The target is a DUF7674 domain-containing protein from Pedobacter, and the sequence used here may be one domain of it. Its binding site combines helices and loops, with acidic, aromatic and aliphatic side chains. The binder is a nanobody, numbered sequentially along its chain.

Target sequence: MSDEDFFEDLIKSFPILKTDIEEEDRYMIYMRMEVFAGYTNKLIEENKIPEITKCFDFLESKIDLMSDTLKNALNVSYCEALLLGKNANIMAPIVRIMPTKLSIIYAEYEQYYEDICKRHLDSGQ

Starting nanobody: EVQLQASGGGLVQAGGSLRLSCAASRSILPLFHNGWYRQAPGKQRELVASITRFGGTDYPDSVKGRFAISRDNAENTVYLQMNSLKPEDTAVYYCNTRRGSVESFWGQGTQVTVSS

Structure prediction before any mutation:
Amino acid sequence: MSDEDFFEDLIKSFPILKTDIEEEDRYMIYMRMEVFAGYTNKLIEENKIPEITKCFDFLESKIDLMSDTLKNALNVSYCEALLLGKNANIMAPIVRIMPTKLSIIYAEYEQYYEDICKRHLDSGQ
Amino acid sequence: EVQLQASGGGLVQAGGSLRLSCAASRSILPLFHNGWYRQAPGKQRELVASITRFGGTDYPDSVKGRFAISRDNAENTVYLQMNSLKPEDTAVYYCNTRRGSVESFWGQGTQVTVSS
């Protein structure tokens, strides 16, 4: 699927995002994914479990269809926004509602980020 | 507490080129994403280029194909190459570095003026 098809499908599933997604030019893949990440973070803050599940299920259904650019944005724009965002301290139970493919991607990104933090914050080498 | 220093602005004729630099006070590039923003008088600040820590880039249609963001981890510096400059590119340009949804640092602006 094209990157534009992904965001068109996103808007169909989440019409509330239409204005914010379309405000970003169609080739702004990372910024558009950040819009969706912000929406998901808002739902997590409000503890809206069914709506969070809908977000994760949407991504799960698309993972095998994503371009390399979209997969990269899933890591650095979506997973990172959850991992390092304002809800970071409550993510453990939220990860448990992720479907299988998304949960693996999130866990691998979390481990990757911990590893680079160790390498670049260790000034005592 | 990251400090960013933007430089390289100036006056250039339409069709010309400039290269902006944004030097970081410490080694940040592996942990952060970077962006260049611009603000013309009376307008809101807008993103003109971003680069993820893995090298993925975003450009708005207004600059795509003319501007290129890059980064040099060894020098802790982010660059914006601006080609085929137009009078409407005239603005103060700001660099930024960020991670997650909440941590962001901004440089001082550098003026770019494109004469017709």
């Amino acid at each position: 699927m094209s990157d534009e098809d992904f965001f068109e499908d996103l808007i169909k599933s989440f019409p509330i995002l239409k204005t914010d997604i379309e405000e970003e030019d169609r080739y702004m893949i990372y910024m558009r994914m950040e819009v969706f990440a912000g929406y998901t973070n808002k739902l997590i803050e409000e503890n809206k479990i069914p709506e969070i599940t809908k977000c994760f299920d949407f991504l799960e259904s698309k993972i095998d269809l994503m371009s390399d650019t979209l997969k990269n944005a899933l890591n650095v724009s979506y997973c990172e926004a959850l991992l390092l965002g304002k809800n970071a301290n409550i993510m453990a139970p939220i990860v448990r509602i992720m479907p299988t493919k998304l949960s693996i991607i999130y866990a691998e990104y979390e481990q990757y980020y911990e590893d680079i933090c160790k390498r670049h914050l260790d000034s005592g080498q | 507490e990251v400090q960013l220093q933007a430089s390289g602005g100036g006056l250039v004729q339409a069709g010309g080129s400039l290269r902006l630099s944004c030097a970081a006070s410490r080694s940040i590039l592996p942990l952060f994403h970077n962006g260049w923003y611009r603000q013309a008088p009376g307008k809101q600040r807008e993103l003109v280029a971003s680069i993820t820590r893995f090298g993925g880039t975003d450009y708005p249609d207004s600059v795509k194909g003319r501007f290129a963001i890059s980064r040099d981890n060894a020098e802790n510096t982010v660059y914006l190459q601006m080609n085929s400059l137009k009078p409407e590119d005239t603005a103060v340009y700001y660099c930024n570095t960020r991670r997650g949804s909440v941590e962001s640092f901004w440089g001082q602006g550098t003026q770019v003026t494109v004469s017709s």

At the outset, the binder's CDR1 lies against the target's Tyr113 to His120 stretch and Glu80. CDR2 reaches from target Met28 and Tyr30 across to Val76 and Tyr112, CDR3 meets target Glu34 and Leu84, and the framework rests near target Asp25 and Tyr27.

All structures and all effects of sequence changes come from computational prediction, not measurement. Each variant is built on and compared with the template, the best design so far.

## Variant 1: positions 53 and 54

The edits are p.Arg53Ser + p.Phe54Met, both in CDR2. Arg53 forms a salt bridge with target Glu80, hydrogen-bonds to Tyr109 and lies against Tyr113. Phe54 touches target Asn72, Val76, Tyr109 and Tyr112.

For this variant, predicted binding improves, and it becomes the template. Ser53 only grazes target Val76 and Glu80, while Met54 keeps Val76 and Tyr112. The lost contacts do not explain the gain. Two bulky neighbors may have crowded this surface, but neither edit can be credited alone.

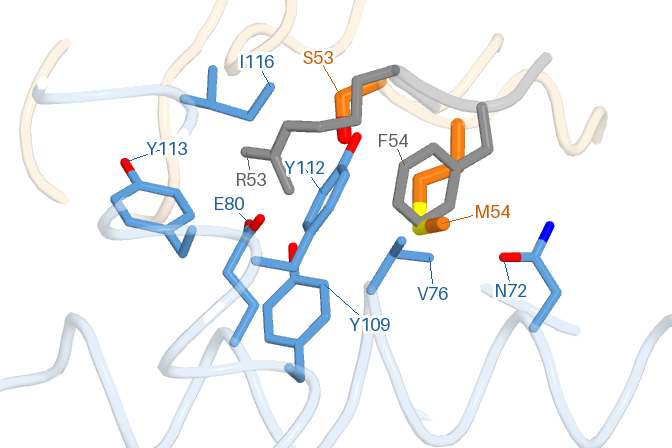
The p.Arg53Ser + p.Phe54Met site near target Val76, Glu80 and Tyr112, with old side chains gray, new ones orange and target residues blue. Each close-up shows one of several predicted models, with close polar atoms joined by dashes; a bond that most other predictions lack is treated as absent in the text.

## Variant 2: positions 53 and 56

In p.Ser53Arg + p.Gly56Ile, both original CDR2 residues have only marginal contacts: Ser53 with target Val76 and Glu80, Gly56 with target Tyr30 and Asn72.

On this prediction, the pair would make binding much weaker, and no reliable pose emerges. The starting design accommodates Arg53, which casts suspicion on Ile56, since a branched residue may not fit a turn built around glycine. That edit is not tested separately.

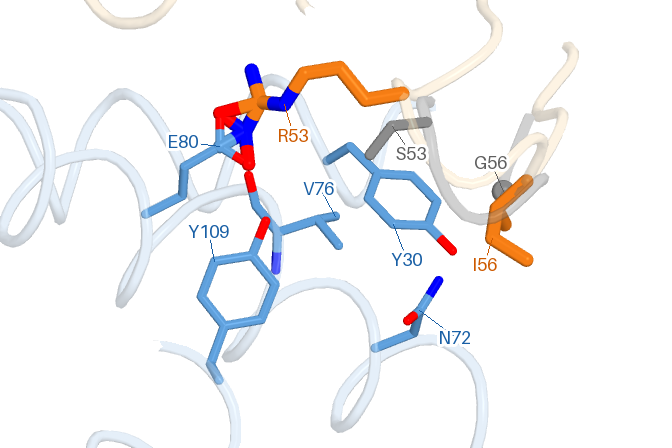
The p.Ser53Arg + p.Gly56Ile site with target Tyr30, Asn72, Val76 and Glu80.

## Variant 3: positions 31, 58 and 98

The combination p.Leu31Thr + p.Asp58Val + p.Arg98Leu alters all three CDRs. Leu31 rests on target Tyr113, Ile116 and Cys117. Asp58 lies against target Met28 and Tyr30 and hydrogen-bonds to the backbone of Ile29, Tyr30 and Met31. Arg98 pairs with target Glu34.

Taken together, these edits appear to disfavor binding strongly, and the binder cannot be placed with confidence. Shrinking a hydrophobic contact while removing two charged groups probably costs too much, though the shares are unknown.

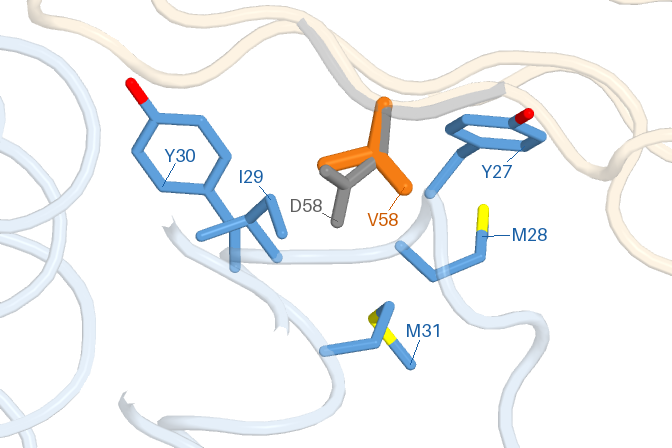
The p.Asp58Val edit, overlaid on the template's pose, beside target Tyr27 to Met31.

## Variant 4: positions 53, 59 and 100

Next is p.Ser53Lys + p.Tyr59Ala + p.Gly100Ala. All three original residues merely brush the target: Ser53 at Val76 and Glu80, CDR2's Tyr59 at Asp25, Tyr27 and Met28, and CDR3's Gly100 at Glu80 and Leu84.

The predicted verdict is a loss. Yet Lys53 bridges to target Glu80 and hydrogen-bonds to Tyr109, and Ala100 touches target Leu84 and bonds to Glu80 through its backbone. Ala59 stays peripheral, while binder Leu31 loses target Tyr113. Added polar contacts may not repay the cost of displacing water or disturbing nearby packing.

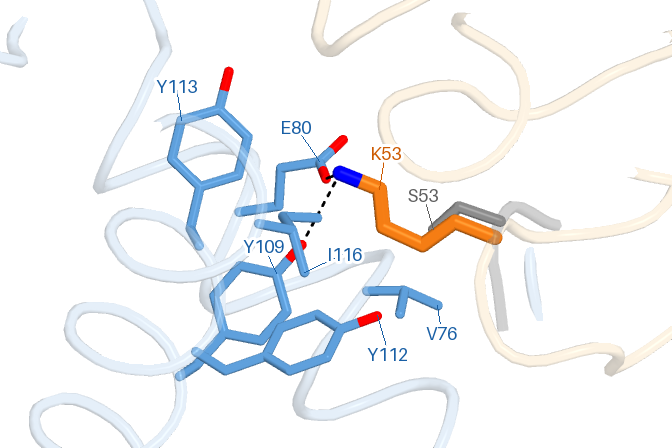
The p.Ser53Lys edit with target Val76, Glu80, Tyr109 and Tyr113.

## Variant 5: position 54

The single edit p.Met54Asn replaces a CDR2 side chain that lies against target Val76 and Tyr112.

For the p.Met54Asn variant, binding probably improves greatly, and it takes over as the template. Asn54 trades those hydrophobic contacts for a hydrogen bond to target Asn72. A short amide, able to donate and accept hydrogen bonds, seems to suit this spot better than a longer nonpolar chain.

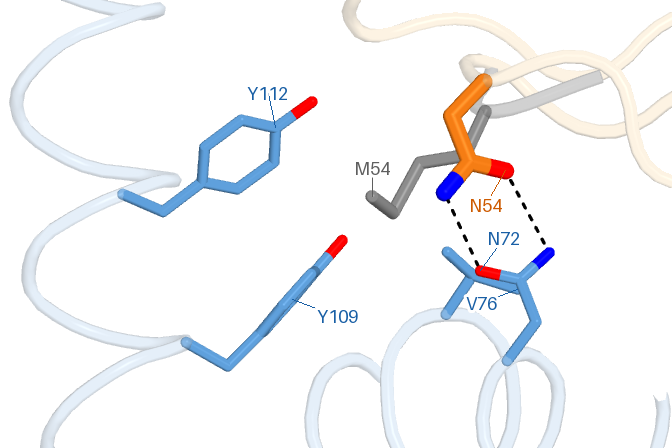
The p.Met54Asn edit among target Asn72, Val76, Tyr109 and Tyr112.

## Variant 6: positions 98 and 99

In CDR3, p.Arg98His + p.Arg99Tyr replaces Arg98, the salt-bridge partner of target Glu34, and Arg99, which hydrogen-bonds to target Tyr113.

On this prediction, the edits would make binding far weaker. Tyr99 keeps the bond to target Tyr113 and also packs against it, but His98 finds no lasting partner. The missing salt bridge is a likely cause, as histidine is shorter and mostly uncharged.

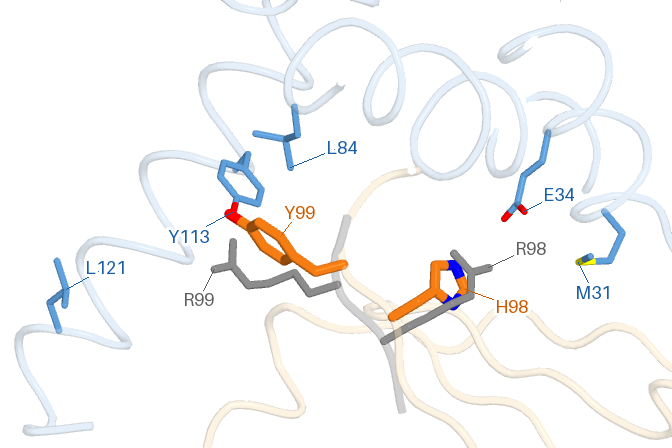
The p.Arg98His + p.Arg99Tyr site with target Glu34, Leu84 and Tyr113.

## Variant 7: position 54

With p.Asn54Arg, the residue that hydrogen-bonds to target Asn72 becomes long and positively charged.

Taken on its own, p.Asn54Arg appears to disfavor binding sharply. Arg54 bonds to target Asn75, bridges to Glu108 and touches Val76 and Tyr112, but the Asn72 bond is gone. Binder Leu31 also loses target Cys117, and binder Arg99 its bond to Tyr113. As with methionine, a long side chain seems to fit less well than asparagine.

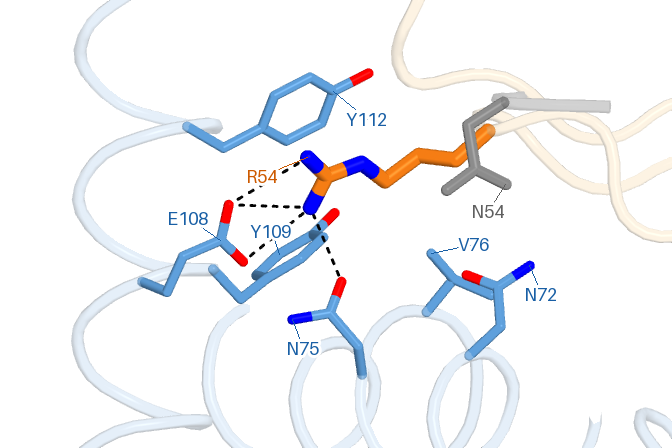
The p.Asn54Arg edit with target Asn72, Asn75, Glu108 and Tyr112.

## Variant 8: positions 50, 59 and 102

The edits are p.Ser50Thr + p.Tyr59His + p.Val102Asn. Ser50 in CDR2 and Val102 in CDR3 make no consistent target contact, and Tyr59 skims target Asp25, Tyr27 and Met28.

The computed verdict is a gain, and the new template carries all three edits. Thr50 now meets target Met28, His59 remains marginal, and Asn102 has no steady partner. Binder Asp58 loses its bond to the target's Met31 backbone. Threonine's extra methyl group may fill space beside Met28, although its effect is not isolated.

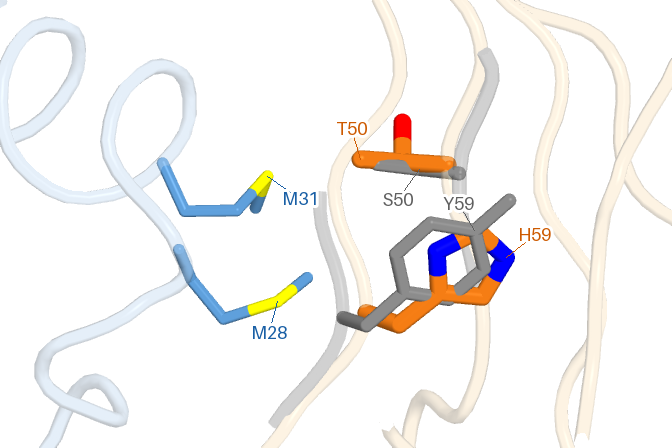
The p.Ser50Thr + p.Tyr59His site with target Met28 and Met31.

## Variant 9: positions 30 and 53

In p.Pro30His + p.Ser53Val, the original Pro30 of CDR1 sits against target His120, and Ser53 lightly touches target Val76, Glu80 and Tyr109.

For this variant, binding probably persists about unchanged, so the template stays. His30 keeps target His120 and Val53 meets target Val76, while binder Leu31 loses Tyr113. Both edits may be tolerated, or their effects may cancel.

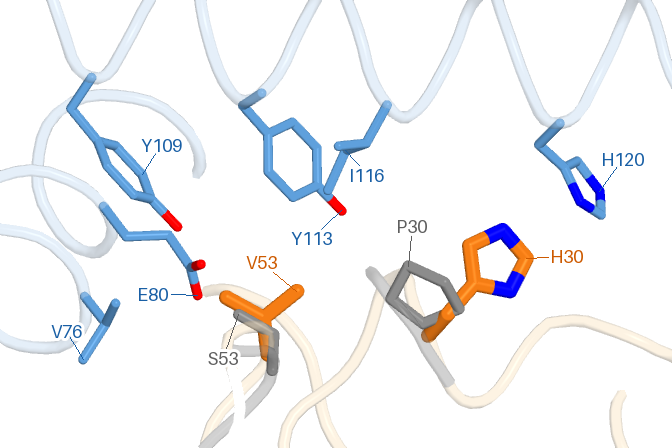
The p.Pro30His + p.Ser53Val site with target Val76, Glu80 and His120.

## Variant 10: positions 30, 33 and 59

Here the edits are p.Pro30Gly + p.His33Arg + p.His59Tyr. In CDR1, Pro30 contacts target His120 and His33 hydrogen-bonds to target Glu80. His59 sits at the fringe, near target Asp25, Tyr27 and Met28.

On this prediction, the set would weaken binding considerably. Arg33 leaves Glu80 for a salt bridge with target Glu34 and bonds to Ser77 and the Val76 backbone. Gly30 only grazes target Ile116, and Tyr59 stays peripheral. Glycine may loosen CDR1, or Arg33 may compete with binder Arg98 for Glu34.

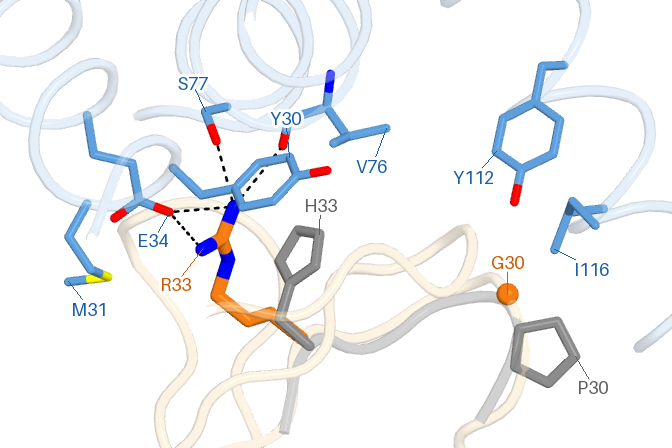
The p.Pro30Gly + p.His33Arg site with target Glu34, Val76, Ser77 and Ile116.

## Variant 11: position 99

The edit p.Arg99Leu changes a CDR3 residue that, in the current template, only brushes target Leu84, Tyr113 and Cys117.

By itself, p.Arg99Leu appears to disfavor binding. Leu99 makes just a faint contact with target Tyr113, so the contacts explain little. Arginine's charge may help at a distance on this acidic target.

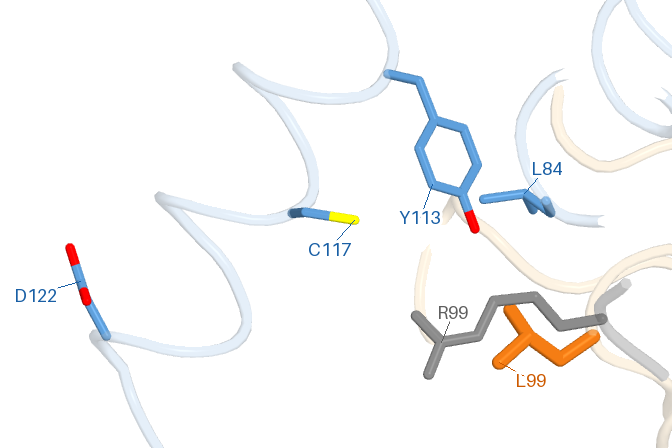
The p.Arg99Leu edit near target Leu84, Tyr113, Cys117 and Asp122.

## Variant 12: positions 98 and 99

The pair p.Arg98Glu + p.Arg99Trp replaces Arg98, which bridges to target Glu34, and Arg99, which loosely meets target Leu84, Tyr113 and Cys117.

The predicted verdict is a large loss. Trp99 hydrogen-bonds to target Tyr113, but Glu98 has no stable contact, and binder Pro30 loses target His120. Repulsion between Glu98 and target Glu34 is plausible, and losing Arg99 may add to the cost.

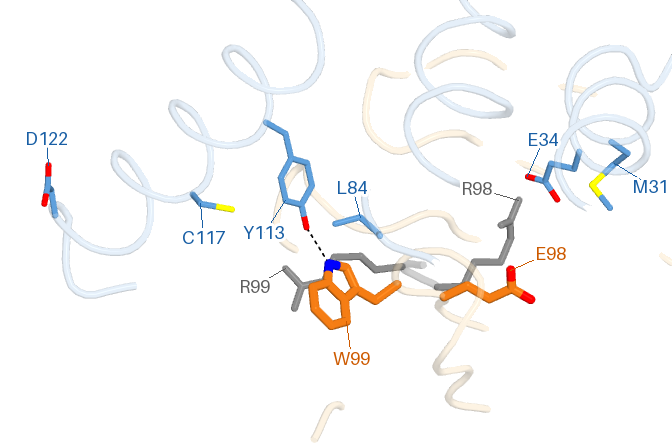
The p.Arg98Glu + p.Arg99Trp site with target Glu34, Leu84 and Tyr113.

## Variant 13: position 58

The edit p.Asp58Glu lengthens a CDR2 side chain that touches target Met28 and Tyr30 and bonds to the backbone of Ile29 and Tyr30.

For the p.Asp58Glu variant, predicted binding stays about the same, and the template is retained. Glu58 keeps these contacts, packs against target Ile29 and adds a bond to the Met31 backbone. Either carboxylate seems able to accept hydrogen bonds from the backbone amides at this helix start.

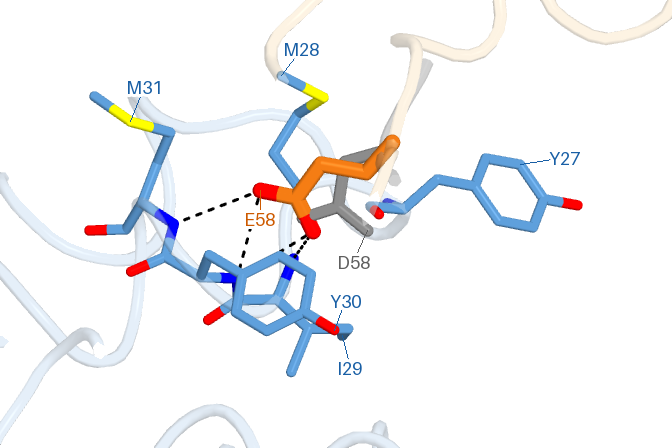
The p.Asp58Glu edit beside target Met28, Ile29, Tyr30 and Met31.

## Variant 14: positions 32 and 101

In p.Phe32Tyr + p.Ser101Leu, CDR1's Phe32 has no regular target contact, and CDR3's Ser101 skims target Leu84, Gly85 and Lys86.

On this prediction, the edits would make binding little different, and they are not carried forward. Tyr32 still has no partner, while Leu101 settles against target Glu34 and Ala81. Covering part of a charged residue may offset the benefit of that packing.

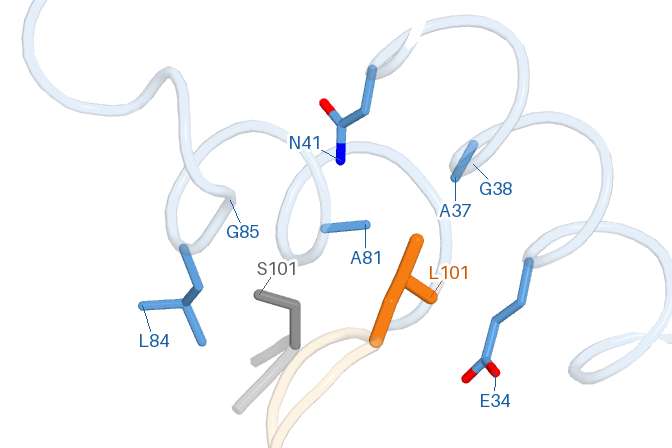
The p.Ser101Leu edit with target Glu34, Ala81, Leu84 and Gly85.

## Variant 15: positions 31 and 59

The edits are p.Leu31Trp + p.His59Ser. Leu31 lies on target Tyr113, Ile116 and Cys117, and His59 lightly meets target Asp25, Tyr27 and Met28.

Together, they appear to disfavor binding markedly. Trp31 keeps leucine's partners and adds target His120, while Ser59 remains marginal, so the contacts offer no clear cause. Tryptophan may be too bulky, or a ring at position 59 may support the binder's own structure.

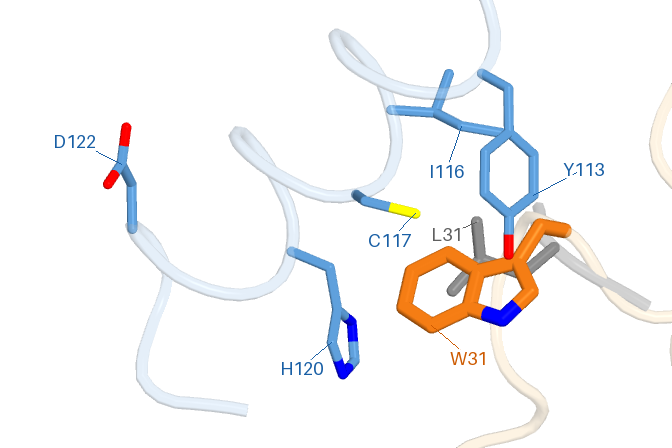
The p.Leu31Trp edit against target Tyr113, Ile116, Cys117 and His120.

## Variant 16: positions 26, 52 and 99

In p.Arg26His + p.Thr52Ile + p.Arg99Thr, CDR2's Thr52 packs against target Tyr30 and Val76. CDR1's Arg26 grazes target Asp122, Ser123 and Gln125, and Arg99 grazes target Leu84, Tyr113 and Cys117.

The computed verdict is a heavy loss. Ile52 keeps the same partners, while His26 and Thr99 have no persistent contact. Removing two positive charges could reduce attraction to the acidic target, though isoleucine's bulk may also matter.

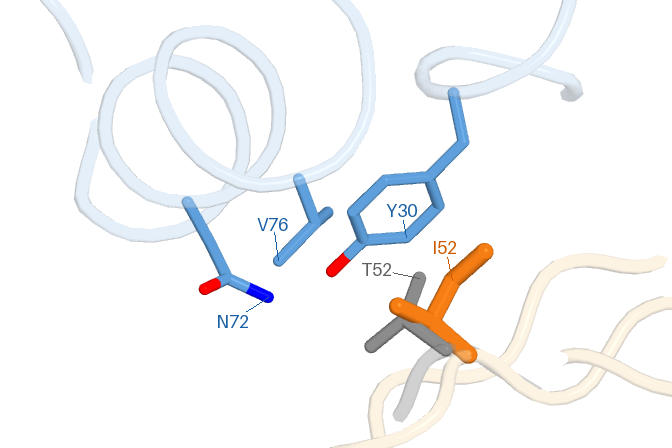
The p.Thr52Ile edit with target Tyr30, Asn72 and Val76.

## Variant 17: position 58

With p.Asp58Tyr, an aromatic ring replaces the carboxylate that sits by target Met28 and bonds to the Ile29 and Tyr30 backbone.

For the p.Asp58Tyr variant, binding probably deteriorates severely, and no dependable pose is found. Tyrosine is bulky and uncharged, so it likely cannot cap those backbone amides as aspartate and glutamate do.

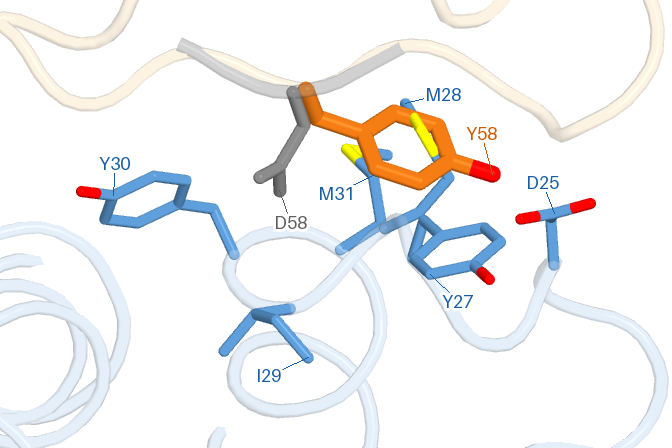
The p.Asp58Tyr edit, overlaid on the template's pose, beside target Asp25 and Tyr27 to Met31.

## What the predictions favor

The best design is variant 8, which differs from the start by p.Ser50Thr + p.Arg53Ser + p.Phe54Asn + p.Tyr59His + p.Val102Asn. It is predicted to bind far better than the start, with a confidently modelled interface.

Final nanobody: EVQLQASGGGLVQAGGSLRLSCAASRSILPLFHNGWYRQAPGKQRELVATITSNGGTDHPDSVKGRFAISRDNAENTVYLQMNSLKPEDTAVYYCNTRRGSNESFWGQGTQVTVSS

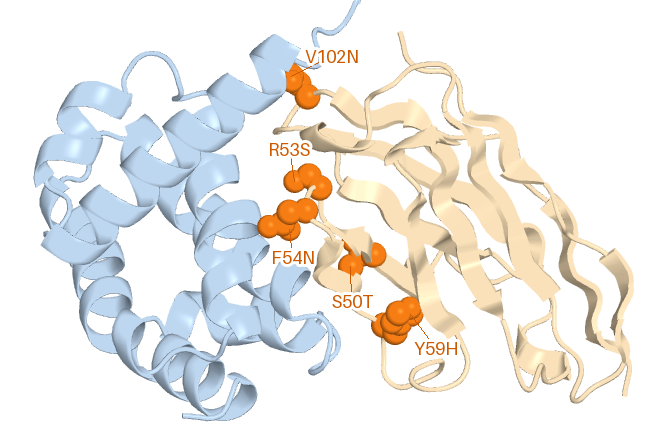
The final complex, with the target pale blue, the binder pale orange and side chains that differ from the start as orange spheres.

Single edits give the firmest guidance. The predictions favor a short amide at binder position 54 facing target Asn72, a carboxylate at 58 against the target's Ile29 and Tyr30 backbone, and arginine over leucine at 99.

Combined edits suggest, less certainly, keeping binder Arg98 for target Glu34, His33 for target Glu80, and a medium-sized hydrophobic residue at 31 for target Tyr113, Ile116 and Cys117. Small residues appear to suit 50, 52 and 53, near target Met28, Tyr30 and Val76. Binder Pro30 on target His120 and the framework contacts with target Asp25 to Met31 complete the interface.

The predictions argue against long side chains at 54, nonacidic replacements at 58 and stripping positive charge from CDR3. They also caution against adding contacts for their own sake, since several variants gain a salt bridge and still lose predicted binding strength.